Side-chain substitutions in a minibinder against a Helicobacter FeoA-like protein

The target was a FeoA-like domain-containing protein from Helicobacter, a member of a family associated with ferrous iron transport.

Target sequence, possibly one domain of the protein: MTINSLKDGEYGVIARIDANEKMRERLFSFGLVKSSHIKRVKSSLGGSTILVEIDRSCVALRAEEAESIIIQKG

Starting sequence of the 94-residue minibinder: GFQESEFDVKDPDGVYPLAMDKNGNLWVPVPVDPNAKKPTGRIKRVKKKDARKTLKAAIKFVKKAKKYVSKKVRKRAKKDLKDLIELLEVILAQ

Predicted complex (target, then binder):
């Protein structure tokens, strides 16, 4: 499952990131790595952009980036 | 932590991140040189009070890039930046 399977306010644990090297490096710089706890905070009106929280930091992701992040629901 | 990084408006995989670090600092896209032939920007730390106007300025910068960037790419970048303004309001309301 991915972040797109979560409801606002729900948590998951990152199992892996299925993305090319450029995207993985970008997500890593935001703290998005295997075993990180991630919270879905809110999405934009059209659902194209999703705000997530990792370790007290918030990051806005494109929906396509969020689809690359495989999680296990907490 | 977050670091300053450069992005290219023409890059279809370009990231326009909006982020808040553990200390409450916001990191937003900022135009680097509005007069350059290559429309680029930088993800920089800004104060919360400046974030909204900075994102609005980034939208204006993307609009001015029409000489160098296709309409399709500009529409996507503008949509992404507008979504970031919407989500910034969520961050600021916390």
């Amino acid at each position: 499952m991915t972040i797109n399977s979560l409801k606002d306010g729900e948590y998951g644990v990152i199992a892996r990131i299925d993305a090319n090297e450029k995207m993985r490096e970008r997500l890593f710089s935001f703290g998005l790595v295997k075993s990180s706890h991630i919270k879905r905070v809110k999405s934009s009106l059209g659902g194209s952009t999703i705000l997530v929280e990792i370790d007290r930091s918030c990051v806005a992701l494109r929906a396509e980036e969020a689809e690359s992040i495989i999680i296990q629901k907490g | 932590g977050f670091q300053e990084s450069e992005f290219d408006v023409k890059d279809p995989d370009g990231v326009y991140p909006l982020a808040m670090d553990k200390n409450g600092n916001l990191w937003v896209p900022v135009p680097v040189d509005p007069n350059a032939k290559k429309p680029t920007g930088r993800i920089k730390r800004v104060k919360k009070k400046d974030a909204r106007k900075t994102l609005k300025a980034a939208i204006k910068f993307v609009k001015k890039a029409k000489k160098y960037v296709s309409k399709k790419v500009r529409k996507r970048a503008k949509k992404d930046l507008k979504d970031l303004i919407e989500l910034l309001e969520v961050i600021l309301a916390q």

The site spanned the target's strands, including T49, L51 and C58 to R62, together with adjoining loops and the helical residues K22, R26, F30, E64 and E65. The binder's second strand paired with the backbone of target C58 and A60, its second helix lay across T49 and L51, and its loops reached toward R26, F30 and D55.

All structures and effects on binding described here were computed by prediction, and none was measured in a laboratory. Each trial was made from the running best and compared with it.

1. K22R replaced a binder loop lysine that formed a salt bridge with target D55, touched R56 and made a backbone hydrogen bond to S57. The variant was predicted to bind about as well as the starting design and was not kept. Arginine reproduced these interactions, suggesting that the two cations were interchangeable here.

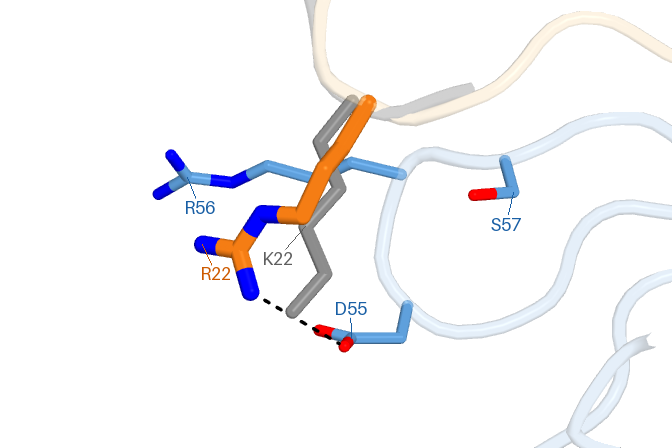
K22R beside target D55, R56 and S57, with the old side chain gray, the new one orange and target residues blue. These views use one predicted model apiece and draw its polar contacts as dashes; the text counts only contacts that most of the models share.

2. L87K put a charge on the binder's second helix, where leucine rested against target K42, S43, T49 and L51. It scored far below the running best. The variant could not be placed reliably on the target, so its contacts were unknown. Burying a lysine beside target L51 and the positive K42 was probably costly.

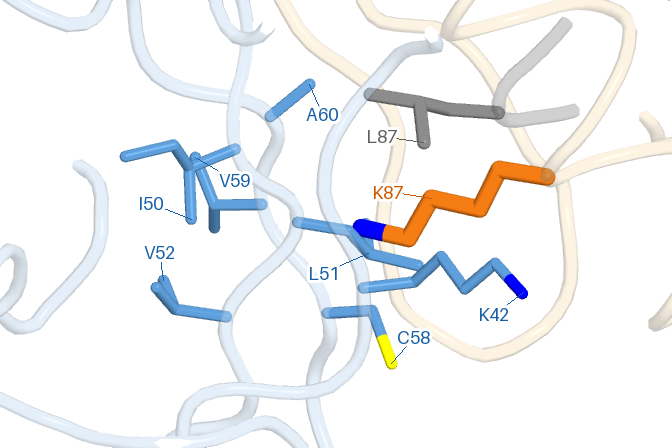
L87K overlaid on the earlier design's pose, with target K42, I50, L51, V52, C58, V59 and A60.

3. M20Q altered a residue of the binder's second strand whose backbone was hydrogen-bonded to that of target C58. The substitution was expected to enhance affinity and was carried forward. Glutamine kept the same bond, while binder F2 lost contact with target S57. Neither observation explained the gain.

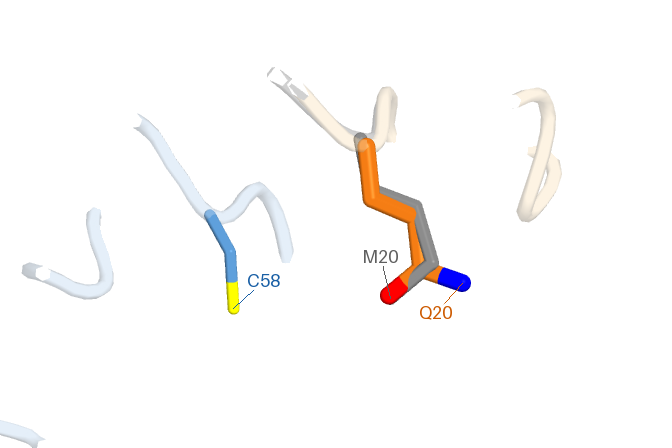
M20Q next to target C58.

4. D80E/V90T changed two residues of the second helix: D80 formed a salt bridge with target R62, and V90 touched target K42 and L51. The pair was predicted to be harmful. E80 kept the bridge and lay against R62, and T90 kept valine's neighbours. A longer acid may have fitted less comfortably, or a hydroxyl may have suited L51 poorly, but the effects could not be separated.

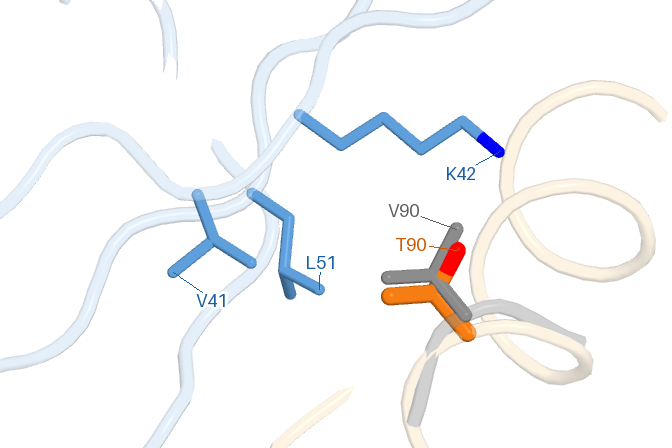
V90T with target V41, K42 and L51.

5. P17Y/K22E replaced a loop proline touching target F30 and the binder lysine that bonded to target D55 and S57. Predicted to bind better, this variant became the running best. Y17 remained against F30, whereas E22 touched only target R56. Elsewhere, binder F2 gained contacts with target S57 and V59, and binder D13 formed a salt bridge with target R62, although some other contacts disappeared. An aromatic partner for F30 and an acid near R56 were both plausible benefits, and neither was tested alone.

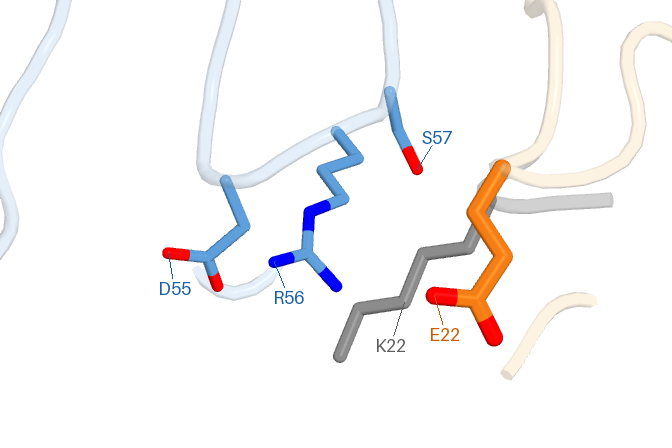
K22E with target D55, R56 and S57.

6. Y16E removed a binder loop tyrosine that lay against target R26, L61 and R62 and made hydrogen bonds with these residues and T49. The change was predicted to be harmless, but it brought no gain and was set aside. E16 retained the backbone bond to R26 and formed a salt bridge with R62. The new charge pair may have compensated for the lost ring and hydroxyl.

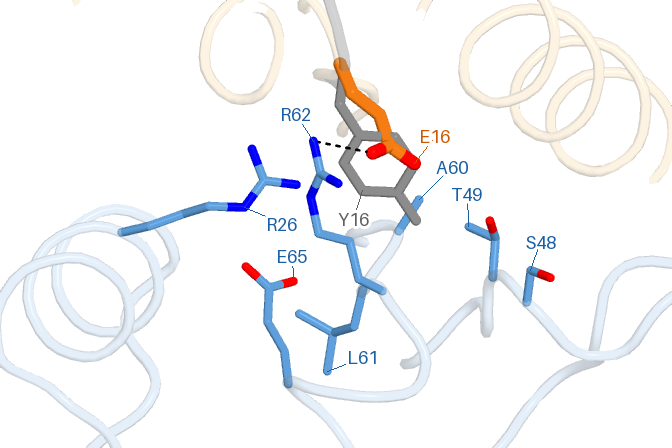
Y16E among target R26, S48, T49, A60, L61, R62 and E65.

7. E6D/V15I made conservative changes in the binder's first strand and a loop, at positions without persistent target contacts. Together they were expected to reduce affinity greatly. D6 acquired a backbone hydrogen bond to target S29, while I15 still had no stable partner. Binder D13 lost its bridge to target R62, and binder Y16 lost its hold on target L61. A shift of the loop may have been responsible, although neither substitution could be singled out.

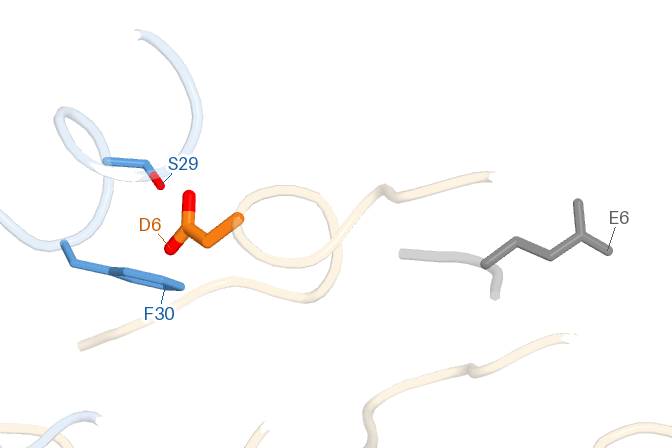
E6D near target S29 and F30, with the old binder overlaid on the new pose.

8. Q20E exchanged an amide for an acid at the strand position paired with target C58. It scored below the running best. The backbone pairing survived, but binder D13 lost its bridge to target R62 and binder Y16 its hydrogen bonds to target R26 and T49. The added charge seemed to rearrange the loop, and new contacts from neighbouring binder residues apparently did not compensate.

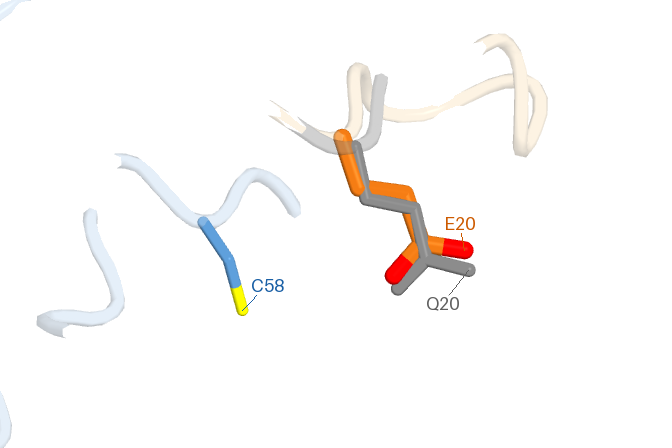
Q20E next to target C58.

9. Y16E/K48R again replaced the tyrosine contacting target R26, T49, L61 and R62, this time alongside a first-helix lysine with no lasting target contact. Predicted binding was essentially unchanged, and neither substitution was kept. E16 again paired with R62, and R48 found no partner on the target, consistent with the result for Y16E alone.

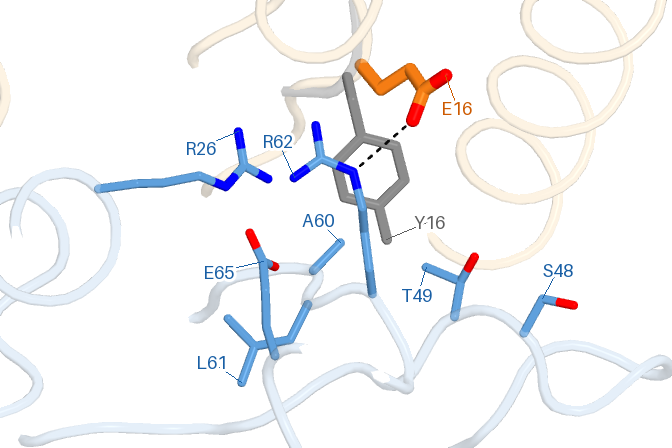
Y16E with target R26, S48, T49, A60, L61, R62 and E65.

10. K79F placed an aromatic ring on the second helix, where lysine had made a hydrogen bond to target S48. The variant was predicted to bind worse. Phenylalanine touched S48 but could not replace the bond, and a large nonpolar group was probably a poor match for this polar loop residue.

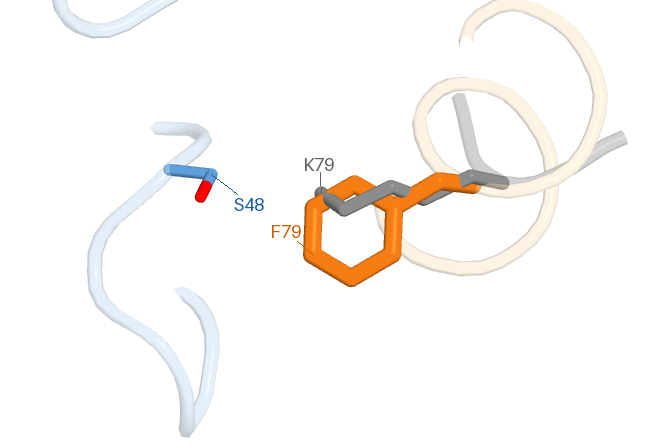
K79F beside target S48.

11. Q20Y/L87H changed the strand residue paired with target C58 and the leucine seated among target K42, S43, T49, I50 and L51. This combination was predicted to be very harmful. Y20 preserved the backbone pairing, but H87 gave up most of leucine's contacts, instead touching target S44 and hydrogen-bonding to T49. Binder Y16 also lost hydrogen bonds. Given L87K, loss of the leucine was the likelier cause, although Y20 may have contributed.

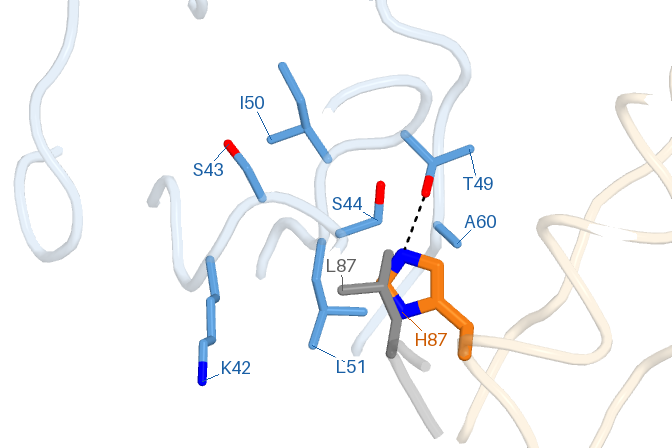
L87H among target K42, S43, S44, T49, I50, L51 and A60.

12. L18A/R76E shortened a strand residue paired with target A60 and reversed the charge of a second-helix arginine, which bridged to target E64 while lying near the like-charged R62. The variant scored below the running best. A18 kept the backbone bond, E76 had no stable target contact, and binder D13 and Y16 lost polar interactions. This trial alone could not assign the loss to either substitution.

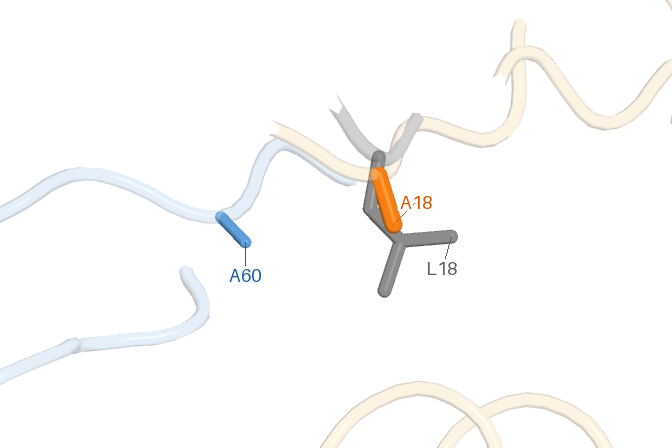
L18A beside target A60.

13. Y16H introduced a smaller ring at the loop position contacting target R26, T49, L61 and R62. It was predicted to be helpful and entered the running best. Histidine retained the hydrogen bonds to R26 and T49 and still touched L61 and R62, without tyrosine's bonds to their backbone. It may have fitted more easily, but the contacts gave no clear reason for the improvement.

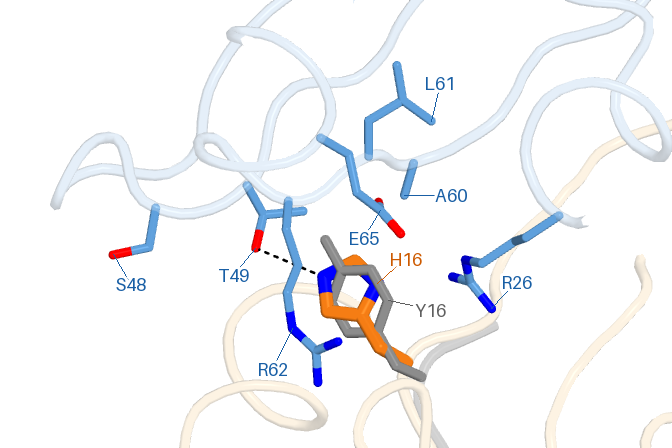
Y16H among target R26, S48, T49, A60, L61, R62 and E65.

14. R76E, now on its own, replaced the arginine that paired with target E64 and lay close to R62. It scored about level with the running best and was not retained. E76 made no persistent target contact, so lost attraction and relieved repulsion may have cancelled. This pointed to L18A as the harmful part of trial 12, although the background differed at binder position 16.

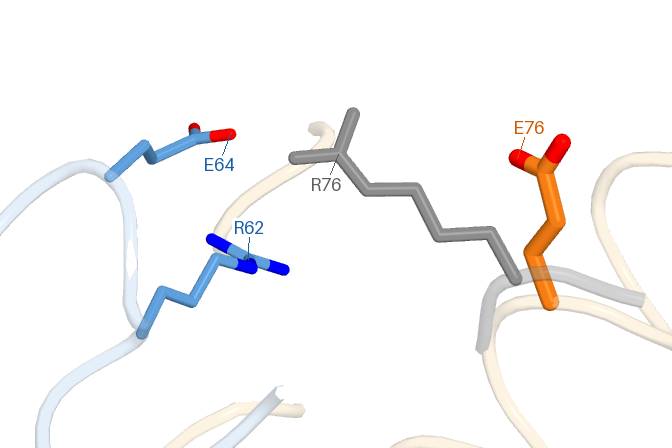
R76E with target R62 and E64.

15. R76A removed most of the same side chain from beside target R62 and E64. No appreciable change in affinity was expected, and arginine stayed. Alanine did not engage the target either, supporting the inference that the bridge to E64 offered little net benefit.

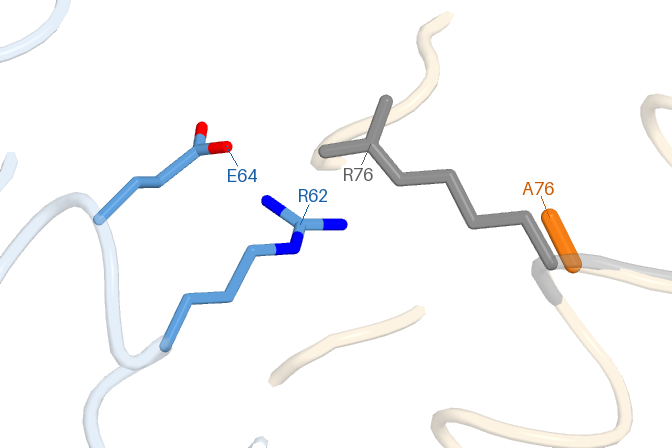
R76A with target R62 and E64.

16. H16E/K38P replaced the histidine contacting target R26, T49, L61 and R62, together with a loop lysine that lacked stable target contacts. The variant was predicted to bind better, and both substitutions were carried forward. E16 kept the backbone bond to R26 and formed a salt bridge with R62, while binder D80 lost its own bridge to that arginine. Binder D13 gained a bridge to target K22 and a backbone bond to R26. P38 did not engage the target but might have stiffened its loop. Because glutamate had earlier only matched tyrosine, which histidine surpassed, the gain could not simply be credited to E16.

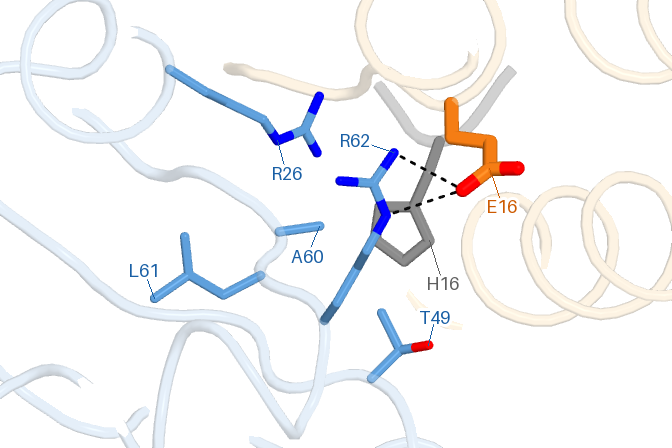
H16E among target R26, T49, A60, L61 and R62.

17. L84D put an acid in place of a second-helix leucine that only grazed target T49 and A60. It was expected to reduce affinity. Both D84 and binder D80 formed salt bridges with target R62, but binder F2, P12 and D13 lost contacts. The likely costs were stripping water from the aspartate and crowding acids around one arginine, which the added bridges apparently did not repay.

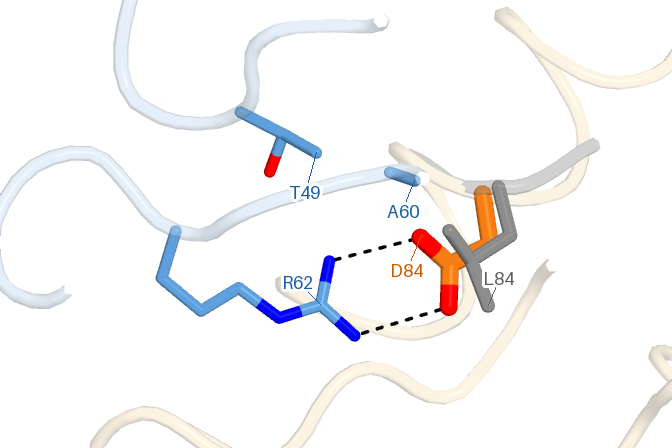
L84D with target T49, A60 and R62.

18. R76E/K79S changed the arginine beside target R62 and E64 and the lysine hydrogen-bonded to target S48. The pair was predicted to be harmless, and the running best remained as it was. Neither new residue held a target contact, while binder L18 gained one with target A60. The bond to S48 thus appeared dispensable, suggesting that K79F had suffered more from adding the ring than from removing the lysine.

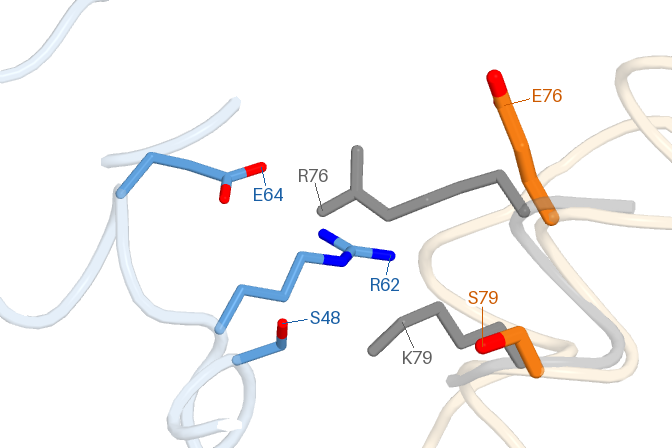
R76E/K79S with target S48, R62 and E64.

The best design overall came from trial 16. It differed from the start by Y16E/P17Y/M20Q/K22E/K38P and was predicted to bind far better, with a confidently modelled interface.

Final sequence: GFQESEFDVKDPDGVEYLAQDENGNLWVPVPVDPNAKPPTGRIKRVKKKDARKTLKAAIKFVKKAKKYVSKKVRKRAKKDLKDLIELLEVILAQ

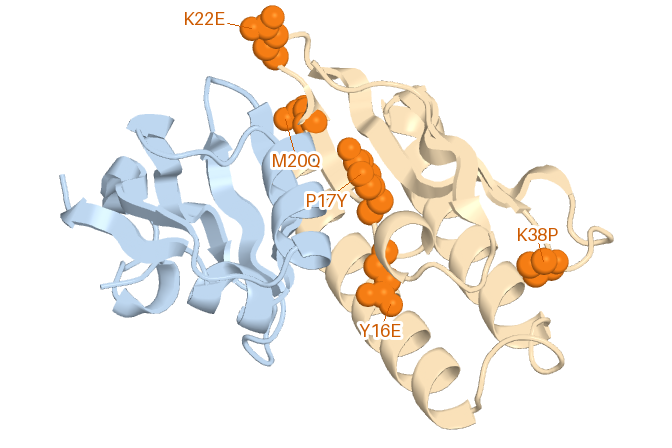
The final complex, with the target pale blue, the binder pale orange and side chains that differ from the start as orange spheres.

The predictions favored a binder that combined a nonpolar helix face with strand pairing. Binder L87, flanked by V90 and I91, covered the surface around target L51, and both variants with a charged or polar residue at position 87 fared very poorly. Leucine was also preferred to aspartate at position 84. Binder positions 18 and 20 paired with target A60 and C58 through the backbone, yet their side chains seemed to matter: glutamine was favored over methionine or glutamate at 20, and leucine probably over alanine at 18.

Around this core, the predictions favored binder Y17 against target F30 together with binder E22 near target R56. Position 16 accepted either a hydrogen-bonding ring or an acid facing target R62, with glutamate doing best when accompanied by P38. Binder R76 and K79 appeared to contribute little, although phenylalanine at 79 was disfavored. The D80E/V90T and E6D/V15I pairs were also predicted to be worth avoiding despite their conservative chemistry, as was trading a nonpolar side chain for another salt bridge to target R62.